# Substitutions in a nanobody directed at arsenate reductase

The target is an arsenate reductase from Saprolegniaceae, possibly a single domain of the protein. The site is a largely helical surface formed by segments near the two ends of the chain.

Target sequence: MPATLYQNPLCNKCCTAKAMLLKYNEERPDESKLDYQVFEYLHVSWTREMLEDILAKIVPGEKSPSPLVMMRKIESEFTDLGLDKLDPVADRLRLLDAMIAHPILIERPIFIVDDKAVVARPADRIFELLS

Starting binder, a 125-residue nanobody (VHH): QVQLVESGGGSVQAGGSLRLSCAASGYRSIYYTTGWFRQAPGKEREGVAALNGLFGKTYYADSVKGRFTVSLDNAKNTVYLQMNSLKPEDTALYYCAARSADGSVNVDLEEYDYWGQGTQVTVSA

Modelled complex:
């Protein structure tokens, strides 16, 4: 029922997305305010099931969405672990496991409402999920 | 479809005032940074003022501080540039532009994604 924002409070895009949600609710009557939770994604104990659920929401209707759509490719870990050389189809599970082992590899912010999710870069992509 | 439309330009004597309007459609200005820029003939486009609608922060170029004020009318989705104590040096084509509310408010041309067509301001000595 509540929406979810995965964020890092030190990230400018995350701060902006959170401020947008606050302003969005200020502009609405109480009965139509968005109920949402905020999690610091670096402290989440990620699982394959959690990542698969998010991927299905980012790319609805696709059987096996590429993990790359939710990965932060500019991190040195991405290159240092050789993830840039992997086949996202053949090595899908290795990409998921890399995010579990190294949550910094997950792109932020991630905003989730019901059966839809976006990587909010730019931050205003959150409005794709709001009416 | 994002559009920015400037209005309110015109001719005025030095010491006079004008208010420029930047009417936005396709997005809500309160979630974005709106910048005002100007370009005089033979000169490069320069930043004048900016308003981060989300955080309420403003920027003013040194040449206009104390004379120009940027504001937002959220109901009309319109950003204003109030220009007082106008000088002949303020003569230029004025543009509004929009960018994400991320980061610090600035007038770096390269960071603005959406631009209006401009409105002429002419200040006679």
């Amino acid at each position: 029922m509540p929406a979810t924002l995965y964020q890092n409070p030190l990230c400018n895009k995350c701060c902006t997305a959170k401020a947008m949600l606050l302003k969005y609710n200020e502009e609405r009557p109480d009965e139509s305010k968005l109920d949402y939770q905020v999690f610091e994604y670096l402290h989440v104990s990620w699982t394959r099931e959690m990542l698969e659920d998010i991927l299905a929401k980012i790319v609805p209707g696709e059987k096996s969405p590429s993990p790359l759509v939710m990965m932060r490719k500019i991190e040195s870990e991405f290159t240092d672990l050789g993830l840039d050389k992997l086949d996202p189809v053949a090595d899908r599970l290795r990409l998921l496991d890399a995010m579990i082992a190294h949550p910094i590899l997950i792109e932020r912010p991630i905003f989730i409402v019901d059966d839809k999710a976006v990587v909010a870069r730019p931050a205003d992509r959150i409005f794709e999920l709001l009416s | 479809q994002v559009q920015l439309v400037e209005s309110g330009g015109g001719s005025v004597q030095a010491g006079g005032s004008l208010r420029l309007s930047c009417a936005a459609s396709g997005y809500r200005s309160i979630y974005y940074t709106t910048g005002w820029f100007r370009q005089a003939p033979g000169k490069e486009r320069e930043g004048v003022a900016a308003l981060n609608g989300l955080f309420g922060k403003t920027y003013y170029a040194d040449s206009v501080k104390g004379r120009f004020t940027v504001s937002l009318d959220n109901a009309k989705n319109t950003v204003y540039l109030q220009m007082n104590s106008l000088k002949p040096e303020d003569t230029a084509l004025y543009y509004c532009a929009a960018r994400s509310a991320d980061g610090s408010v600035n007038v770096d041309l390269e960071e603005y994604d959406y631009w209006g067509q401009g409105t002429q301001v002419t200040v006679s000595a």

All structures are modelled, and every statement about binding is a prediction drawn from the modelled interface, not a measurement. Numbering is sequential along each chain and follows no antibody scheme. Target residues are labelled as such; all others belong to the binder. Each round is compared with the template, the best design up to that point.

In the starting design, Tyr31 of CDR1 lies against target Met20, Lys23, Tyr24 and Phe127. Beside it, Ile30 meets target Lys23 and Tyr32 hydrogen-bonds to target Asp124. Leu54 and Phe55 of CDR2 gather around target Ala19, Asp102 of CDR3 engages target Lys13 and Thr16, and framework Asn74 hydrogen-bonds to target Glu27.

## CDR3 and CDR2 near target Thr16

Round 1 introduces Gly103Asp/Asn106Gly/Asp108Arg into CDR3, a set that is predicted to boost binding and is carried forward. Gly103 only grazes target Asn12, and Asp103 grazes both that residue and target Thr16. Positions 106 and 108 make no lasting contact before or after. Asp102 even loses its packing against target Lys13 and its hold on target Thr16, so the contacts do not explain the gain.

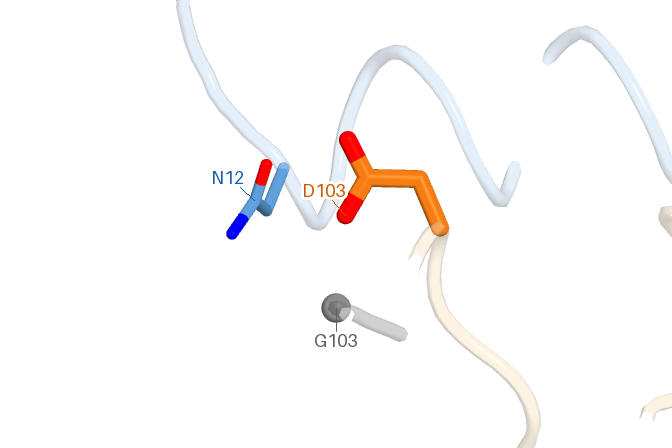
Gly103Asp beside target Asn12, with the old side chain in gray, the new one in orange and the target in blue. Each close-up shows one of several predicted models, with close polar atoms joined by dashes; the description keeps to bonds found in a majority of the models.

In round 2, Leu54Ala/Asp103Gln is computed to be highly unfavorable and is dropped. In the template, Leu54 rests on target Thr16, Ala19, Met20 and Lys23, whereas the variant cannot be placed on the target reliably. Alanine is probably too short to cover this helical face, although the CDR3 substitution may also contribute.

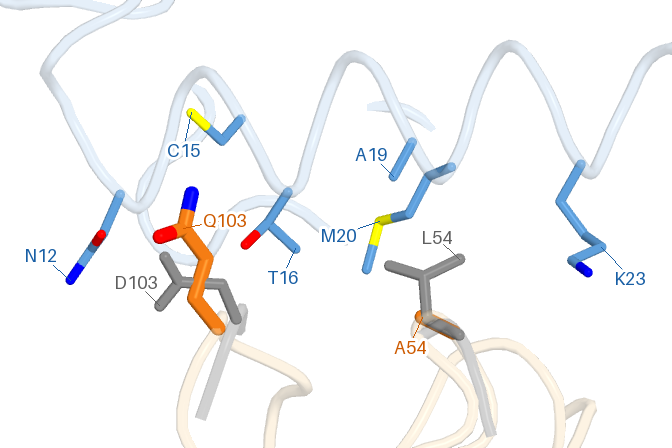
Leu54Ala/Asp103Gln overlaid on the template's pose, near target Asn12, Thr16, Ala19, Met20 and Lys23.

With Ser104Asp/Val107Ile/Leu109Pro in round 3, predicted binding is essentially unchanged, and the template stays. None of these CDR3 positions engages the target steadily in either form. Asp102 picks up a salt bridge to target Lys13, without evident net benefit.

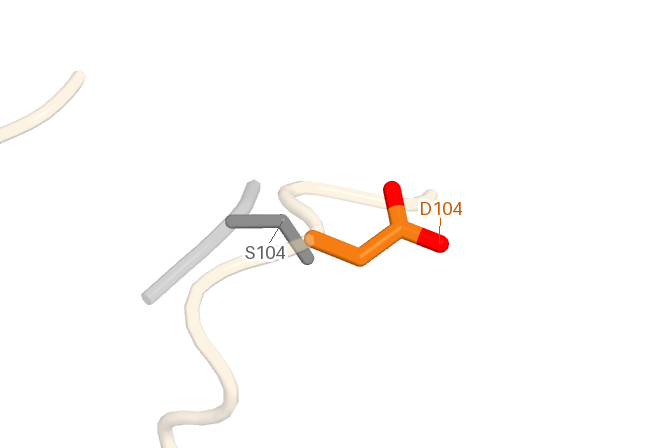
Ser104Asp, with no target residue close enough to be drawn.

Round 4 makes Ala101Pro/Asp113Lys in CDR3, and the modelled interface improves, so both are kept. Ala101 merely brushes target Thr16, while Pro101 forms a backbone hydrogen bond to it and packs against target Thr16 and Met20. The ring may add nonpolar surface and steady the loop. Position 113 has no stable contact, but the effect of its charge reversal cannot be separated from that of the proline.

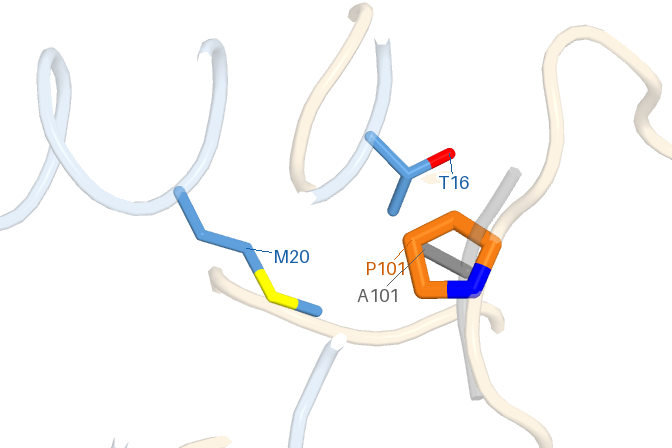
Ala101Pro with target Thr16 and Met20.

## CDR1 and its neighbours at target Met20 and Asp124

Round 5 combines Ile30Val/Tyr31Ile/Tyr32Phe/Leu54Gly, which is predicted to diminish binding sharply and is not kept. No dependable binding orientation emerges. The set shrinks the side chains around target Lys23, removes the Tyr31 ring and deletes the Tyr32 hydroxyl, the likely partner of target Asp124. Any of these losses could be responsible.

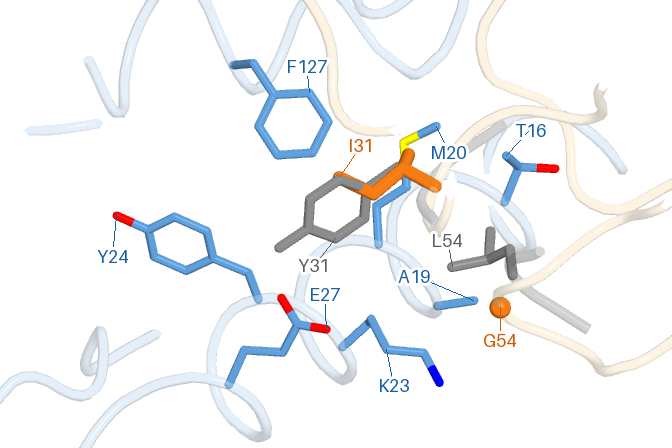
Tyr31Ile and Leu54Gly overlaid on the template's pose, near target Ala19, Met20, Lys23, Tyr24 and Phe127.

In round 6, Ser29Leu/Tyr32Arg/Gly53Ala/Pro101Ala is computed to be favorable and becomes the template. Arg32 still packs against target Asp124 but replaces the tyrosine's hydrogen bond with a salt bridge, a natural match for a carboxylate. Positions 29 and 53 have no steady contact, and the return to Ala101 gives up the proline's interactions for light touches.

Elsewhere, Tyr27 gains a hydrogen bond to target Asp124, Ser100 meets target Pro122, and Phe55 takes over from Leu54 at target Thr16. Closer engagement of the target's aspartate plausibly helps, but no single substitution can be credited.

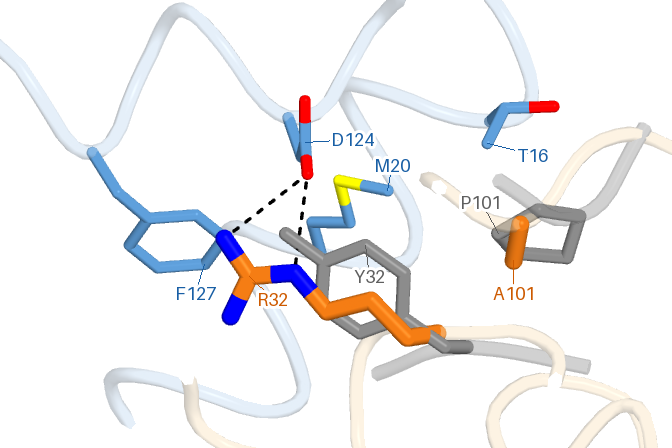
Tyr32Arg and Pro101Ala with target Thr16, Met20, Asp124 and Phe127.

Round 7 tests Tyr27Arg in CDR1, which is predicted to be very harmful and is discarded. Tyr27 hydrogen-bonds to target Asp124, and with arginine in its place the model finds no convincing complex. Charge complementarity alone is apparently insufficient, perhaps because Arg32 already pairs with that carboxylate.

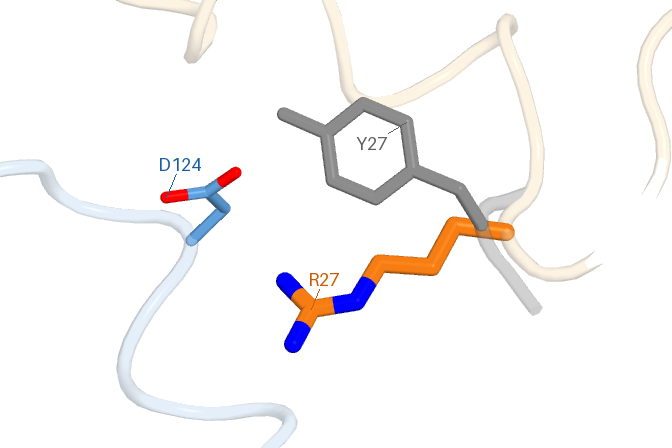
Tyr27Arg beside target Asp124.

With Tyr27His in round 8, predicted binding is greatly reduced, and tyrosine stays. The binder's placement is again uncertain. Histidine is aromatic and can donate a hydrogen bond, but it may be too short to reach target Asp124.

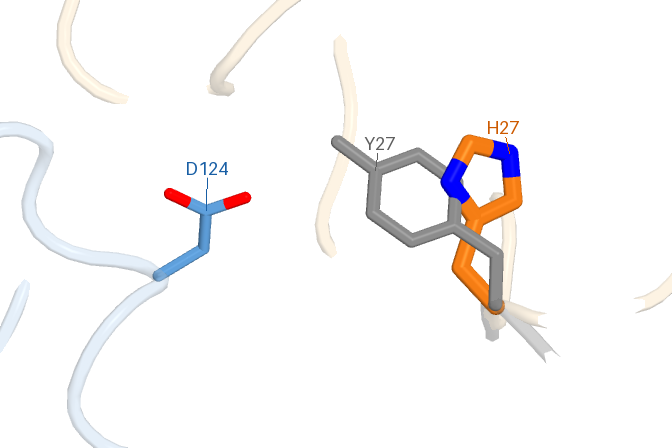
Tyr27His beside target Asp124.

Round 9 makes Tyr31Phe, and the modelled interface deteriorates markedly, leaving the template as it is. Phenylalanine keeps the packing against target Met20, Lys23, Tyr24 and Phe127. The losses appear in CDR3, where Ser100 gives up its packing and hydrogen bond at target Asp124, and Asp103 loses the hydrogen bond it makes to target Asn12 in this template. The hydroxyl may help position the binder, though the contacts at position 31 do not show how.

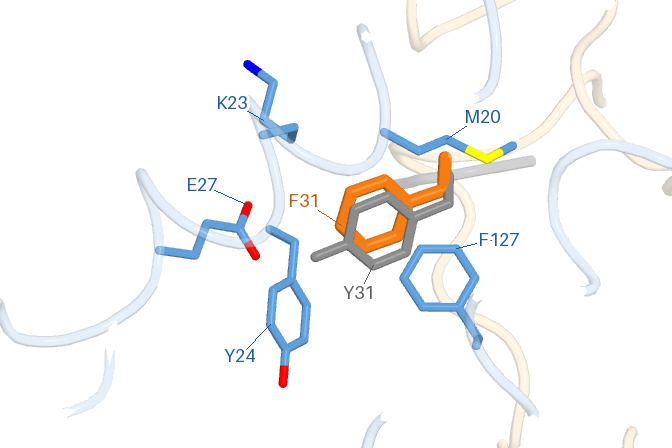
Tyr31Phe among target Met20, Lys23, Tyr24, Glu27 and Phe127.

Round 10's Tyr27Asn/Asp103Gln is computed to be strongly unfavorable and is set aside. The original residues hydrogen-bond to target Asp124 and Asn12, respectively, and the variant has no well-defined position on the target. Both amides can form hydrogen bonds, so altered reach or the lost charge may matter. Poor tolerance at position 27 would agree with rounds 7 and 8.

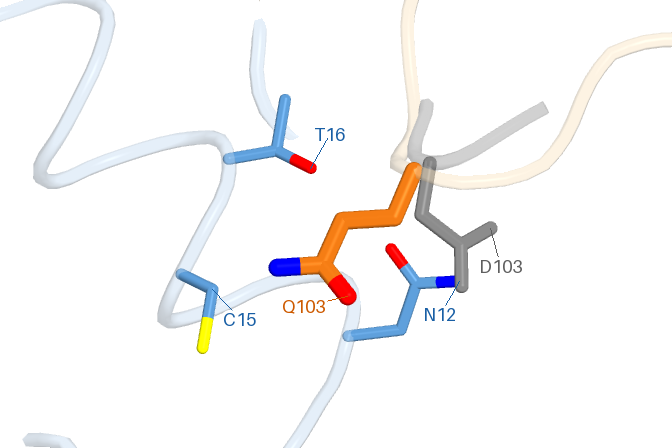
Asp103Gln near target Asn12, Cys15 and Thr16.

In round 11, Ile30Ala/Tyr31Asp/Leu54Lys is predicted to diminish binding severely and is rejected. No reliable complex is obtained. Besides shortening Ile30, the set puts charges where Tyr31 and Leu54 cover target Met20 and its neighbours. Burying charged groups against this largely nonpolar patch is probably costly.

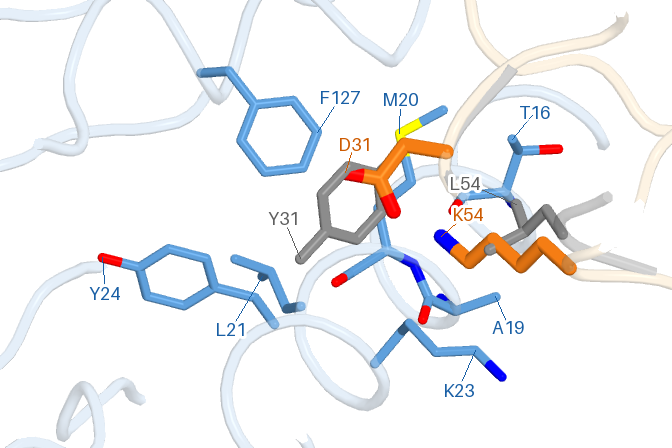
Tyr31Asp and Leu54Lys overlaid on the template's pose, near target Ala19, Met20, Lys23, Tyr24 and Phe127.

## CDR3 at target Lys13 and Pro122, and CDR2 along the helix

Round 12 introduces Ser104Asp alone, which is predicted to be helpful and joins the template. Neither residue contacts the target steadily, so the effect appears indirect, perhaps through loop shape or charge. Asp102 now packs against target Lys13 and Pro122 and hydrogen-bonds to the backbone of target Ala123, while Asp103 leaves target Asn12. The same substitution brings no net gain in round 3, where both the template and the accompanying substitutions differ.

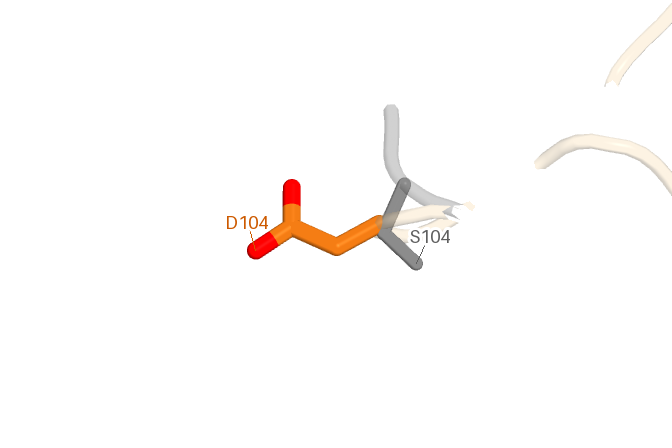
Ser104Asp in close-up, with no target residue near enough to show.

With Tyr27Gln/Asp102Phe in round 13, predicted binding is steeply reduced, and neither is retained. The variant finds no trustworthy orientation. Phenylalanine cannot reproduce the salt bridge from Asp102 to target Lys13, and glutamine replaces the tyrosine that bonds to target Asp124. Either change might suffice.

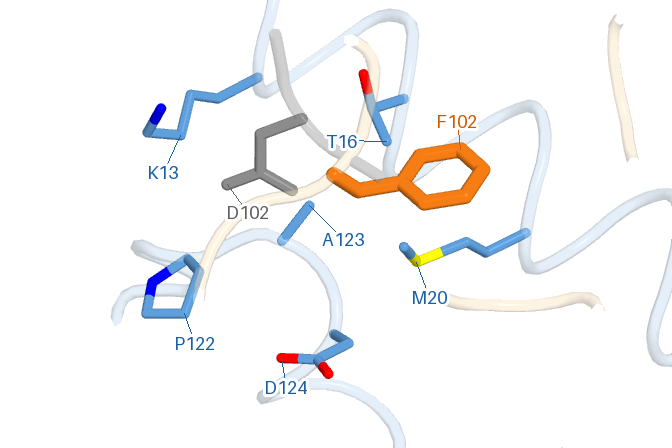
Asp102Phe overlaid on the template's pose, near target Lys13, Pro122, Ala123 and Asp124.

Round 14 tests Asp102Thr, and the modelled interface deteriorates substantially, so aspartate remains. Thr102 only skims target Thr16, with none of the aspartate's contacts to target Lys13, Pro122 and Ala123. Asp103 also loses its own salt bridge to target Lys13. A new hydrogen bond from Ser100 to target Asp124 and packing of Asp103 against target Asn12 do not compensate, which suggests that the carboxylate at 102 anchors the loop.

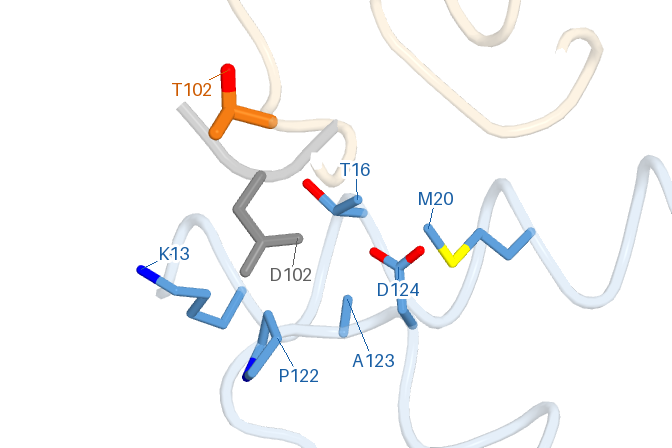
Asp102Thr with target Lys13, Thr16, Pro122 and Ala123.

In round 15, Leu54Pro in CDR2 is predicted to be highly harmful and is not adopted. Leu54 covers target Ala19, Met20 and Lys23, whereas the variant cannot be positioned with confidence. Proline reaches less far and restricts the backbone, so it may both uncover the helix and distort the loop.

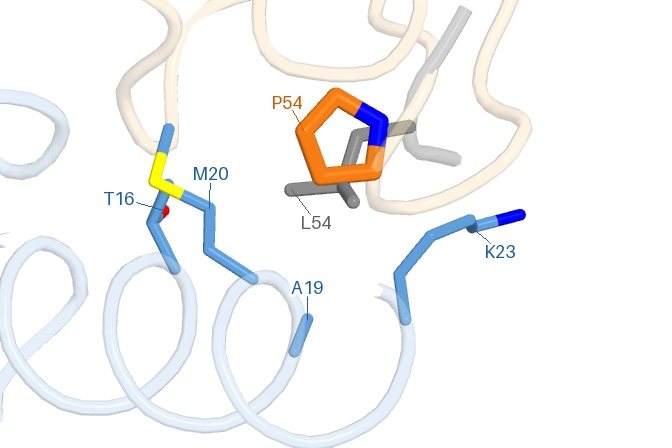
Leu54Pro overlaid on the template's pose, near target Thr16, Ala19, Met20 and Lys23.

Round 16 brings Ser100Tyr into CDR3; it is computed to be very unfavorable, and serine stays. Tyrosine still lies against target Pro122 and Asp124 but lacks serine's hydrogen bond to the latter's backbone. Target Asp124 also loses its hydrogen bond from Tyr27 and its packing with Arg32, and Asp102 no longer packs against target Lys13. The bulky ring seems to disturb the surrounding polar network.

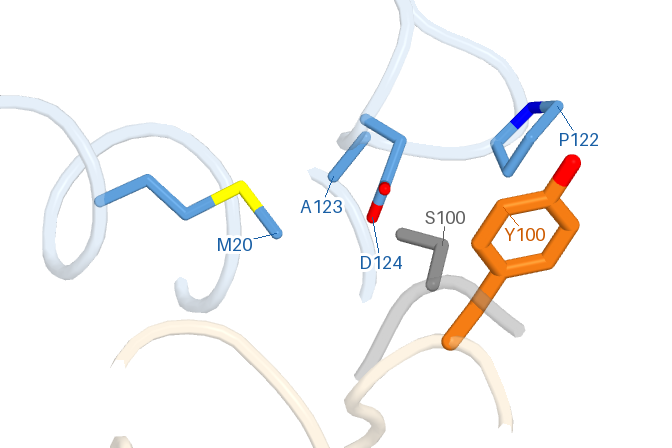
Ser100Tyr with target Met20, Pro122, Ala123 and Asp124.

In round 17, Phe55Leu/Asp102Ala is predicted to diminish binding greatly and is dropped. No clear binding mode results. The pair removes the CDR2 ring that rests on target Thr16 and Ala19, along with a carboxylate paired with target Lys13. Round 14 suggests that the second loss could be enough, leaving the need for Phe55 unresolved.

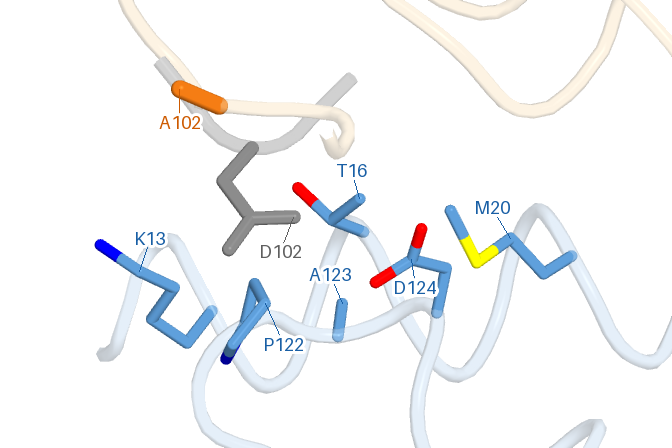
Asp102Ala with target Lys13, Pro122, Ala123 and Asp124.

## The whole interface

The best design overall is the template from round 12, and its predicted binding is greatly improved over the start. It carries Ser29Leu/Tyr32Arg/Gly53Ala/Gly103Asp/Ser104Asp/Asn106Gly/Asp108Arg/Asp113Lys, and its interface is modelled with confidence.

Final sequence: QVQLVESGGGSVQAGGSLRLSCAASGYRLIYRTTGWFRQAPGKEREGVAALNALFGKTYYADSVKGRFTVSLDNAKNTVYLQMNSLKPEDTALYYCAARSADDDVGVRLEEYKYWGQGTQVTVSA

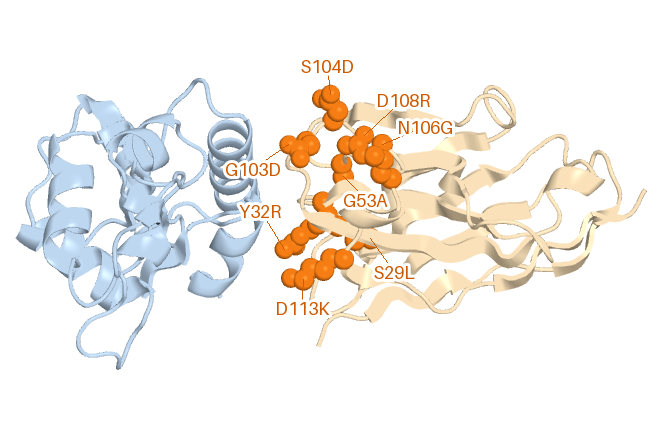
The final complex, with the target in pale blue, the binder in pale orange and side chains that differ from the start as orange spheres.

The predictions favor large nonpolar or aromatic side chains over target Ala19, Met20, Lys23, Tyr24 and Phe127. Tyr31, including its hydroxyl, and Leu54 have the clearest support. Ile30 and Phe55 flank them but are never varied alone.

Beside this patch, the predictions favor closely fitted polar partners. Target Asp124 is met by tyrosine at 27, arginine at 32 and a small hydrogen-bonding serine at 100. Target Lys13 is met by aspartates at 102 and 103, with another at 104 apparently helping indirectly.

The models argue against shrinking or charging the nonpolar cluster, placing proline at 54 or a bulky ring at 100, replacing Tyr27, and removing the carboxylate at 102.